# Shaping a nanobody against the repressor ArsD

The target is ArsD, the arsenical resistance operon transcriptional repressor from Bacillota: MENQTKTKIIVYGLKNDAPAQSGGCGCGPEGCGPQATMGEMYDEMVADLSGKMDNLEFEFIDVMENDLDDESEVVDLMKKEFPIPYVQINDKLRFYGGISSQAIYNDITKA

The starting binder is a 126-residue nanobody: QVQLQESGGGLVAAGGSLRLSCAASGNISSFQLVGWYRQAPGKERELVASIARRGYTDYADSVKGRFTISRDNAKNTVYLAMASLKPEDTAVYYCAALRPREFGVVDLGDIEYDYWGQGTQVTVSS

Predicted structure:
């Protein structure tokens, strides 16, 4: 299968950290219980989308463990202090602040 | 709610300068991002410059070195200083502001800014 027939989904974040939306007081959007890490949210997204769609590729890029292009949209959003994780679909950054399987599914299936 | 009002547009000769102002009725220092956008006839609205909450600035390639965005929190105003103006800079210029969000969409066409001004016309004669 050629790479040009696959949808590439890249998540940029910190694998072992919870998203910034849970980093305020001790009570995040889901209450005061344990918060999923971005890596765990990524794994859940992979499992969910793989069950719904074919021809997907997935990658998690840890922003602290990788050299990012200083001219990239990722670095631009980081400098503007937009909350991680970021979701890139086919070389376009599409979402920030969380990993939503439904939002990703809707974006991919839009004509 | 917060209102944004642009001013400072007008007709200017090529090579000239203008300074646009975007006055906010509320606390401008609380926004995640304040940006200047422009739309020329028959074209899509495009980012010109933006300034983030902590002062990081970003510019479209076409205006780098000629335009400067700045913010005066005491006056609740964001400025766009435009120098070395070209006829290609002719457009309606809009101010926009985005409040902090936990989750959002990234794409110039899909970014939901919370507030937009009415626009101010800049016309650069050749």
């Amino acid at each position: 299968m050629e790479n040009q027939t696959k949808t590439k989904i890249i998540v940029y974040g910190l694998k072992n950290d919870a998203p910034a939306q849970s980093g305020g007081c001790g009570c995040g959007p889901e209450g005061c219980g344990p918060q999923a890490t971005m890596g765990e949210m990524y794994d859940e997204m992979v499992a969910d989308l793989s069950g719904k769609m074919d021809n997907l590729e997935f990658e998690f890029i840890d922003v602290m463990e990788n050299d990012l292009d200083d001219e990239s949209e990722v670095v631009d959003l980081m400098k503007k202090e937009f909350p991680i994780p970021y979701v890139q679909i086919n070389d376009k950054l599409r979402f920030y602040g969380g990993i939503s399987s439904q939002a990703i599914y809707n974006d991919i299936t839009k004509a | 709610q917060v209102q944004l009002q642009e001013s400072g547009g007008g007709l200017v000769a090529a090579g000239g300068s203008l300074r646009l102002s975007c006055a906010a009725s509320g606390n401008i220092s609380s926004f995640q991002l304040v940006g200047w956008y422009r739309q020329a006839p028959g074209k899509e609205r495009e980012l010109v410059a933006s300034i983030a909450r902590r002062g990081y600035t970003d510019y479209a390639d076409s205006v780098k070195g000629r335009f400067t965005i700045s913010r005066d929190n005491a006056k609740n105003t964001v400025y766009l200083a435009m120098a070395s103006l070209k006829p290609e800079d002719t457009a309606v210029y809009y101010c926009a502001a985005l409040r902090p969000r936990e989750f959002g969409v990234v794409d110039l066409g899909d970014i939901e800014y919370d507030y937009w001004g009415q626009g101010t016309q800049v016309t650069v004669s050749s």

## The site

The nanobody's CDR1 and CDR2 loops meet the end of a target helix (D76 to K80) and the loop after it (E81, F82). CDR3 runs along a target strand (L93 to Y96) and reaches loops around the target's Q21 and G98. Numbering is sequential along each chain, with no antibody scheme.

Nothing here is measured: structures and outcomes alike are computed predictions. Each design is built on the best so far, called the baseline, and compared with it.

## The target's helix and strand

Is it true that D58Y, in CDR2, lowers predicted binding?

Result: Yes. The aspartate forms a salt bridge with target K80, while tyrosine only grazes K80 and the nearby D76. That charge pair seems worth more than relief from D76's like charge.

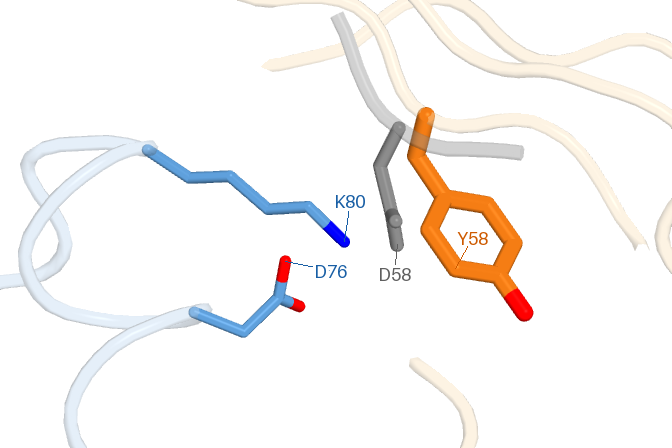
D58Y beside target D76 and K80, with the old side chain gray, the new one orange and target residues blue. Dashes in these pictures mark polar contacts in a single prediction; the text follows the consensus of the predictions, so the two can differ.

With I28L in CDR1 plus E102T and D110E in CDR3, is the modelled binder stronger or weaker?

Result: Stronger, and this becomes the baseline. Positions 28 and 110 make no lasting contact, and T102 merely brushes target Q21, where glutamate packed. The pose shifts: binder V105 gains target G98 and S100, while binder Q32 and L33 leave target F82. No single change can be credited.

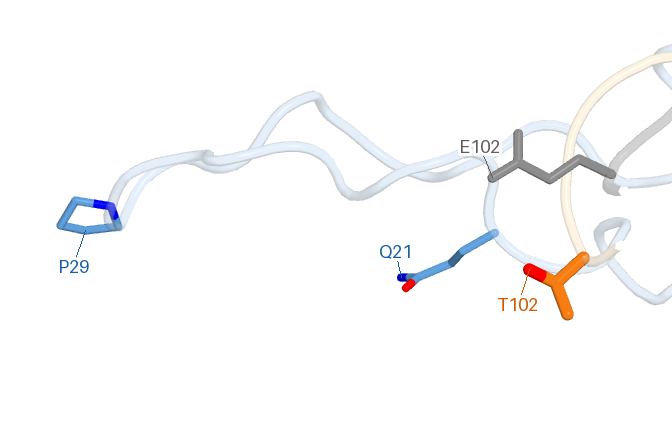
E102T with target Q21 and P29.

Does L108P, in CDR3, help, hurt or leave the prediction alone?

Result: It hurts. In the baseline, leucine nestles against target L77 and L93 to Y96, and its backbone hydrogen-bonds with R94. Proline only packs on R94, and the pose moves. Its compact ring and missing amide hydrogen probably suit neither job.

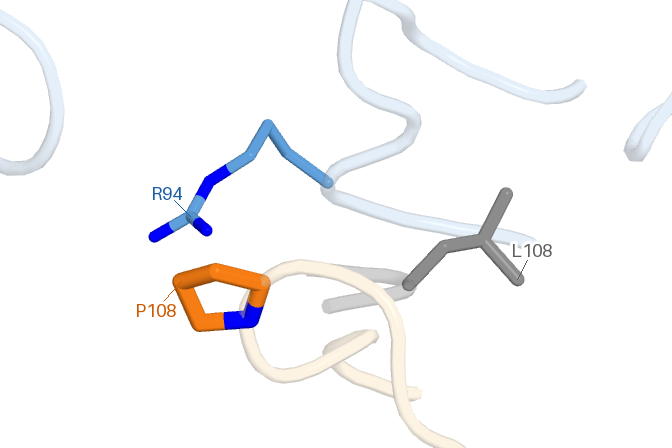
L108P near target R94, with the old binder laid onto the new pose.

Is a design with G104Y, V105G and L108K, all in CDR3, expected to bind worse?

Result: Yes, worse. Tyrosine gains packing and a backbone hydrogen bond with target Y96, but G105 and K108 hardly reach the target. Losing two hydrophobic side chains plausibly outweighs the gain, though the effects cannot be separated.

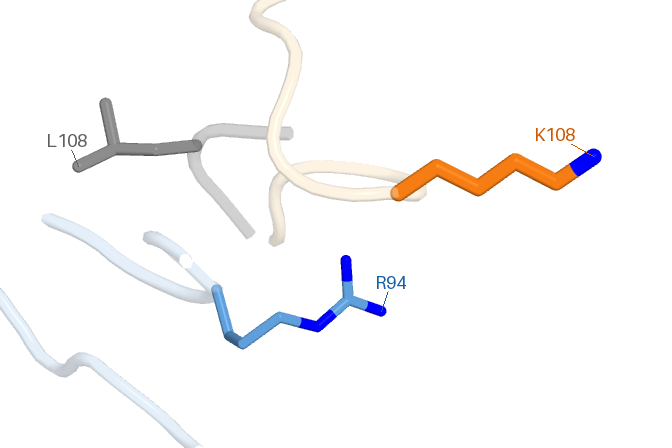
L108K near target R94, with the old binder laid onto the new pose.

## Around the target's F82

Would it be fair to say that L98N, in CDR3, weakens predicted binding?

Result: Yes, by a large margin. Leucine rests on target F82, which asparagine scarcely touches, and binder Q32 and R53 lose their polar links to target K80 and E81. A polar amide is likely a poor partner for this aromatic ring.

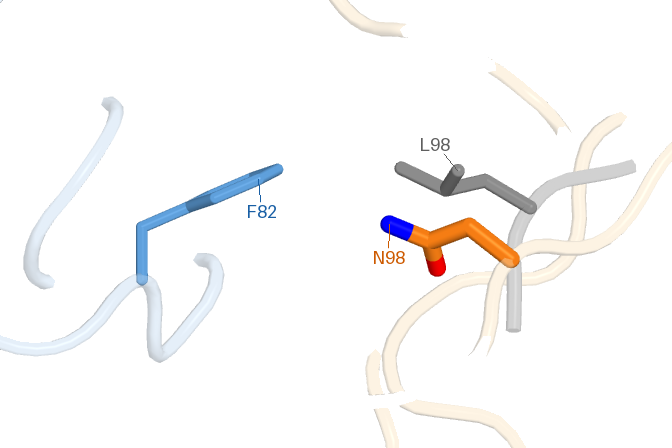
L98N beside target F82.

Would Q32L, in CDR1, give a stronger or weaker predicted binder?

Result: Weaker. Glutamine hydrogen-bonds to the backbone of target K80. Leucine packs on target E81 and F82 but cannot make that bond, and the pose shifts. The polar link may help position the nanobody.

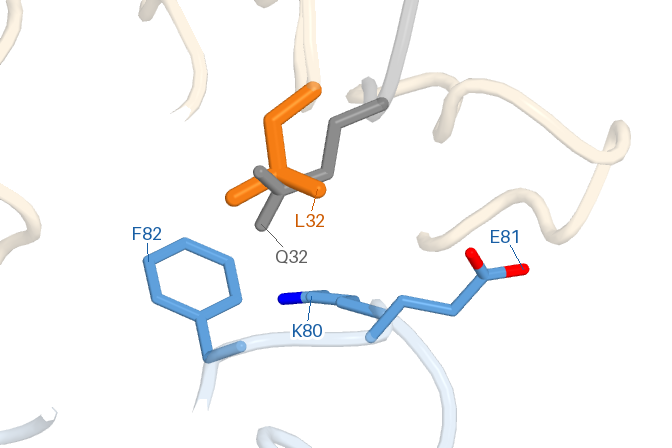
Q32L with target K80, E81 and F82.

## CDR3 along the target's strand and glycine loop

How does G104L rate in the model: helpful, harmful or neutral?

Result: Harmful. Glycine sits lightly against target S22 and Y96 to G98. Leucine adds a backbone hydrogen bond with G98, so the contacts don't explain the loss. The loop may need glycine's backbone freedom.

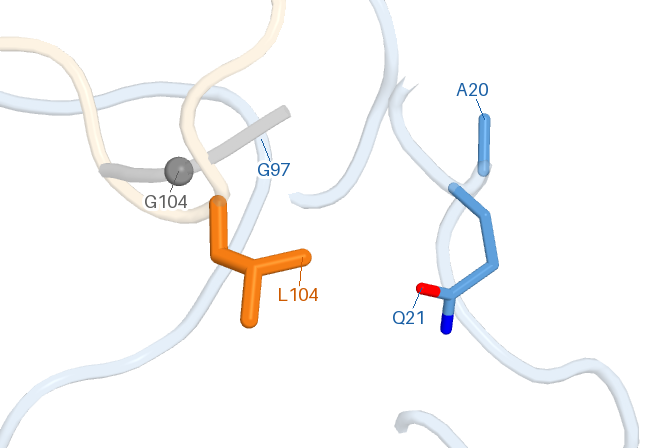
G104L with target A20, Q21 and G97.

Is V105I going to bind worse in the prediction?

Result: Yes. Isoleucine keeps valine's packing on target F95, G98 and S100 and adds I99, while binder Q32 slips off target E81. The cause is unclear, but valine may already fill the space.

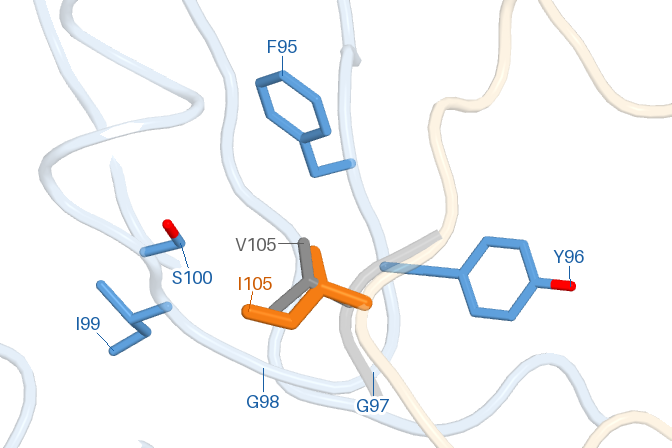
V105I against target F95 to S100.

Is it true that G104W reduces predicted affinity?

Result: Yes, greatly. Tryptophan packs on target S22, M41, G98 and I99, far more contact than glycine makes. As with leucine, accommodating a side chain here may cost more than its contacts repay.

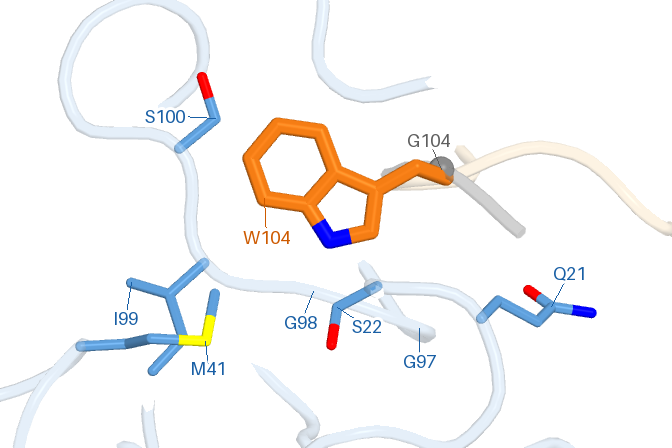
G104W among target Q21, S22, M41 and G97 to S100.

If S50D in CDR2 joins F103Y and G104L, is the modelled binder stronger or weaker?

Result: Much weaker. D50 gains a salt bridge with target K80, and L104 packs on target Q21 and S22, but Y103 loses phenylalanine's contact with S22. G104L alone costs less, suggesting that one or both of the others add to the penalty.

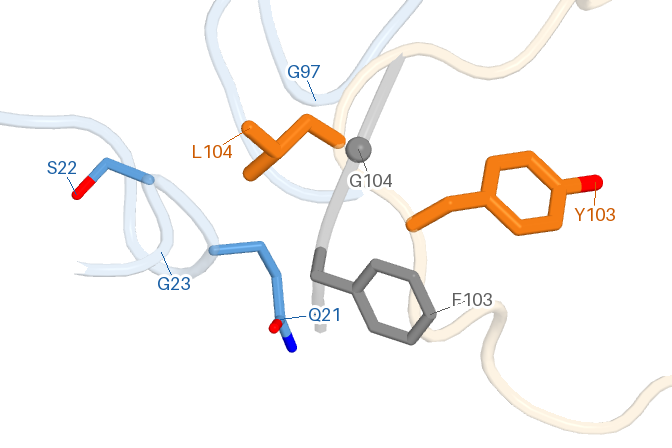
G104L and F103Y with target Q21, S22, G23 and G97.

Does V106T help, hurt or make no difference to predicted binding?

Result: It hurts. Both residues pack on target Y96 and share a backbone hydrogen bond with it, so the contacts offer no explanation. Threonine swaps a methyl for a hydroxyl, which may be costly to shield from water.

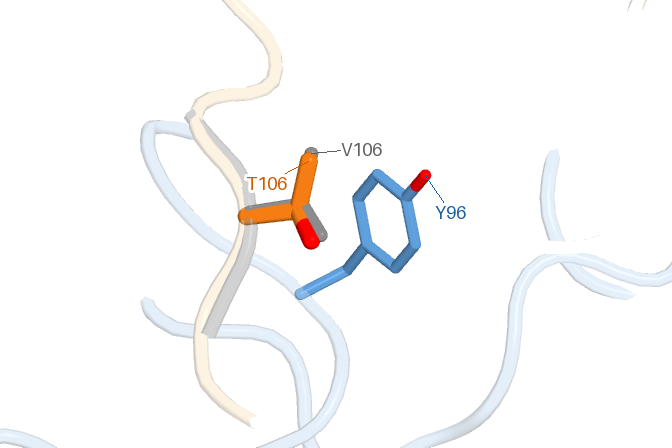
V106T against target Y96.

Is the combination of Q32R, R54L in CDR2 and V106P expected to bind worse?

Result: Yes, worse. R32 hydrogen-bonds to the backbone of target E81 instead of K80, and L54 loses the salt bridge with E81. P106 packs broadly on the target strand but gives up the backbone bond with Y96. The pose shifts, and blame cannot be assigned to one change.

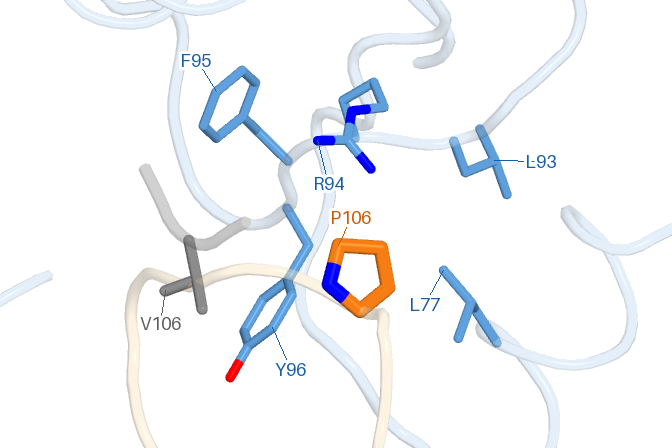
V106P with target L77 and L93 to Y96, with the old binder laid onto the new pose.

## The later part of CDR3

Is it true that G109S lowers predicted binding?

Result: No, it raises it, and this is the new baseline. Serine, like glycine, only skims target R94. Elsewhere, binder L33 regains target F82 and the backbone of binder R101 bonds to target Q21. The benefit may be indirect, through the loop's shape.

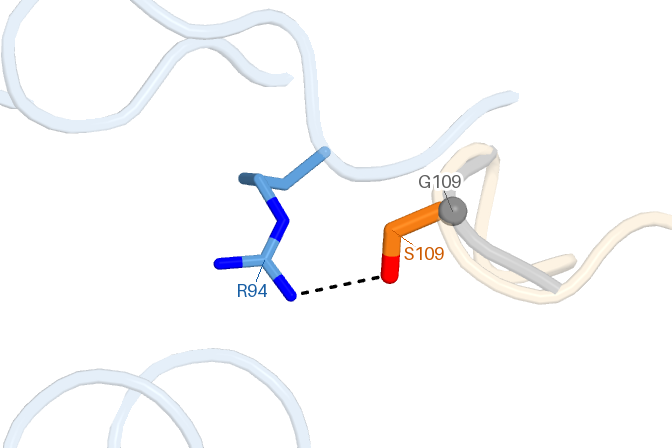
G109S near target R94.

Does I111L make a stronger or weaker binder in the model?

Result: Stronger, and it is carried forward. Leucine keeps target F82 but releases Y96. Binder G104 gains a backbone hydrogen bond with target S22, and V105 reaches target G24, although R101 loses its bond to Q21. Moving the side chain's branch point may let CDR3 settle closer to that target loop.

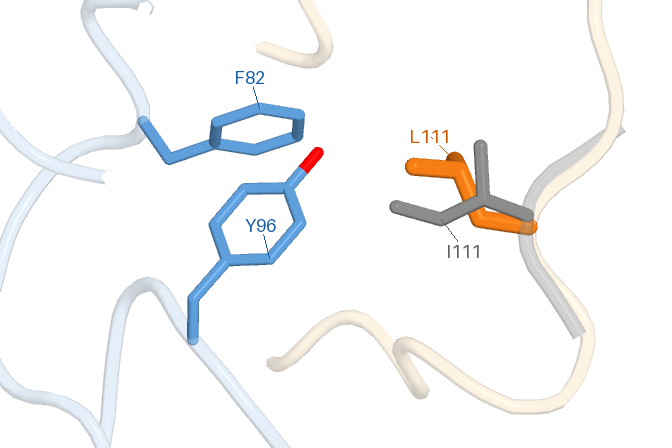
I111L with target F82 and Y96.

## The target's Q21 loop, E81 and Y96

On this baseline, is G104L predicted to help, hurt or be neutral?

Result: It hurts. Glycine's backbone now hydrogen-bonds with target Q21 and S22. Leucine loses both bonds, and binder V105 leaves target G24. This again suggests that glycine permits a close fit.

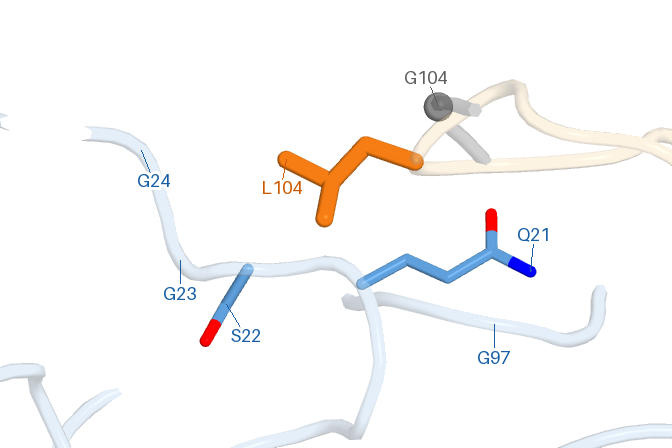
G104L with target Q21 to G24 and G97.

Is P100W, in CDR3, going to bind worse in the model?

Result: Yes. Proline has no steady contact, whereas tryptophan packs on target E81 and P83. However, binder G104 and V105 lose their hold on the target's Q21 loop, so proline may serve to shape CDR3.

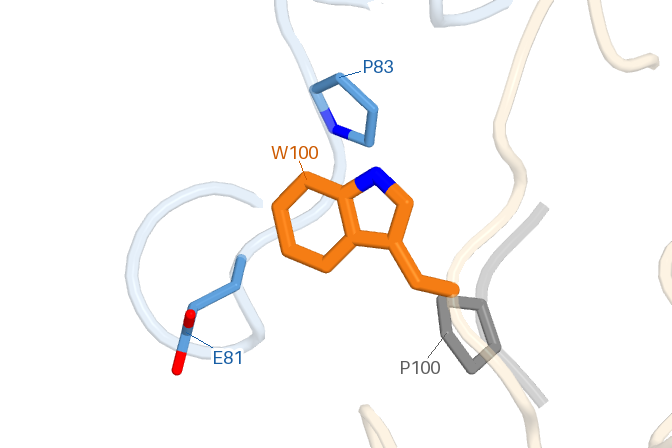
P100W with target E81 and P83.

Would it be fair to say that R54L alone weakens predicted binding?

Result: No, it is comparable, and the baseline stays. In this pose arginine packs on target E81 and hydrogen-bonds to it through its own backbone, with no salt bridge. Leucine keeps the packing, so the charge appears dispensable here.

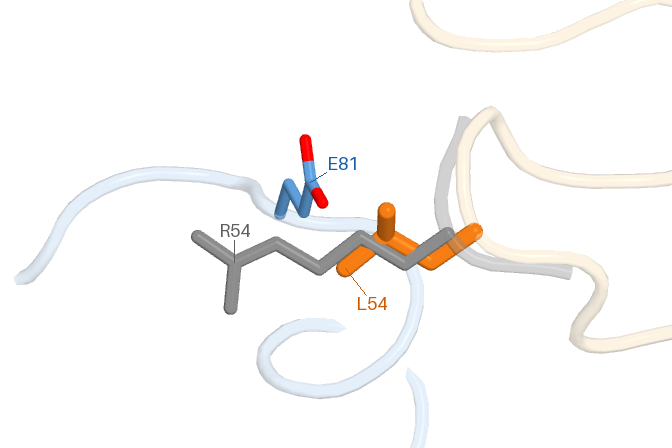
R54L beside target E81.

With F103R, V106T and L111N together, is predicted binding stronger or weaker?

Result: Weaker. R103 loses phenylalanine's faint contact, T106 keeps target Y96, and N111 trades target F82 for packing and a hydrogen bond with Y96. Binder G104 also lets go of target Q21 and S22. V106T is unfavorable alone on an earlier baseline, so it may contribute.

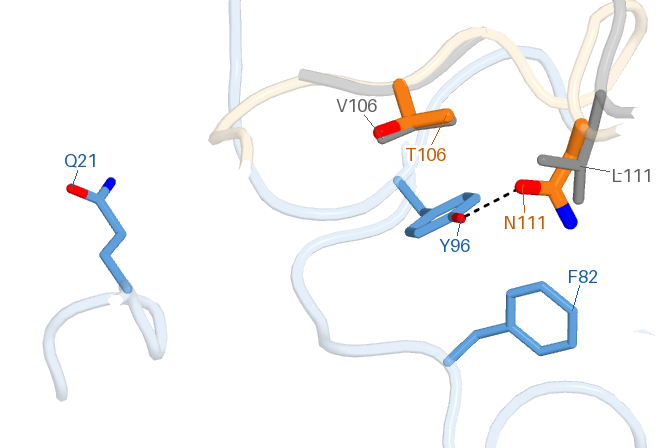
V106T and L111N with target Q21, F82 and Y96.

## What this target wants

The best design carries I28L, E102T, G109S, D110E and I111L. It is predicted to bind far better than the start, with a confidently modelled interface.

Its sequence is: QVQLQESGGGLVAAGGSLRLSCAASGNLSSFQLVGWYRQAPGKERELVASIARRGYTDYADSVKGRFTISRDNAKNTVYLAMASLKPEDTAVYYCAALRPRTFGVVDLSELEYDYWGQGTQVTVSS

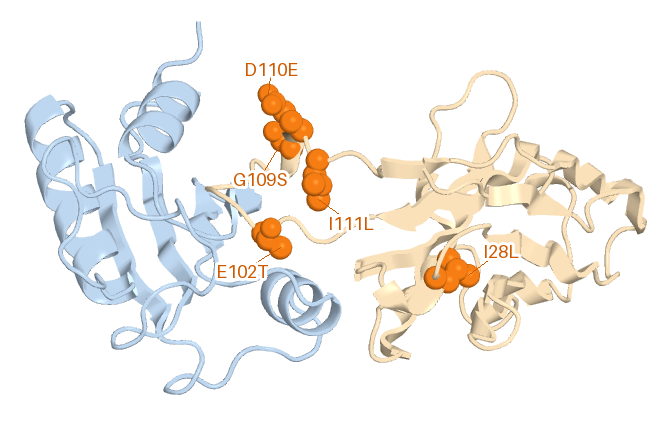
The final complex, with the target pale blue, the binder pale orange and side chains that differ from the start as orange spheres.

The predictions favor aliphatic side chains on the target's hydrophobic surface: binder L98 and L111 on target F82, V105 on F95, V106 on Y96, and L108 between L77 and the strand. Binder positions 106 and 108 also pair with the strand through their backbones.

At target K80, the predictions favor polar partners: binder D58 for its charge and Q32 for its backbone. Binder position 54 accepts arginine or leucine. CDR3 fares best with glycine at 104, proline at 100 and serine at 109, probably for their effects on its shape.

The changes to avoid, by these predictions, are polar residues at 98 or 106, proline at 108, and added bulk at 100, 104 or 105. Extra contact alone is a poor guide, and the favored changes seem to work mainly by adjusting how the existing interface sits.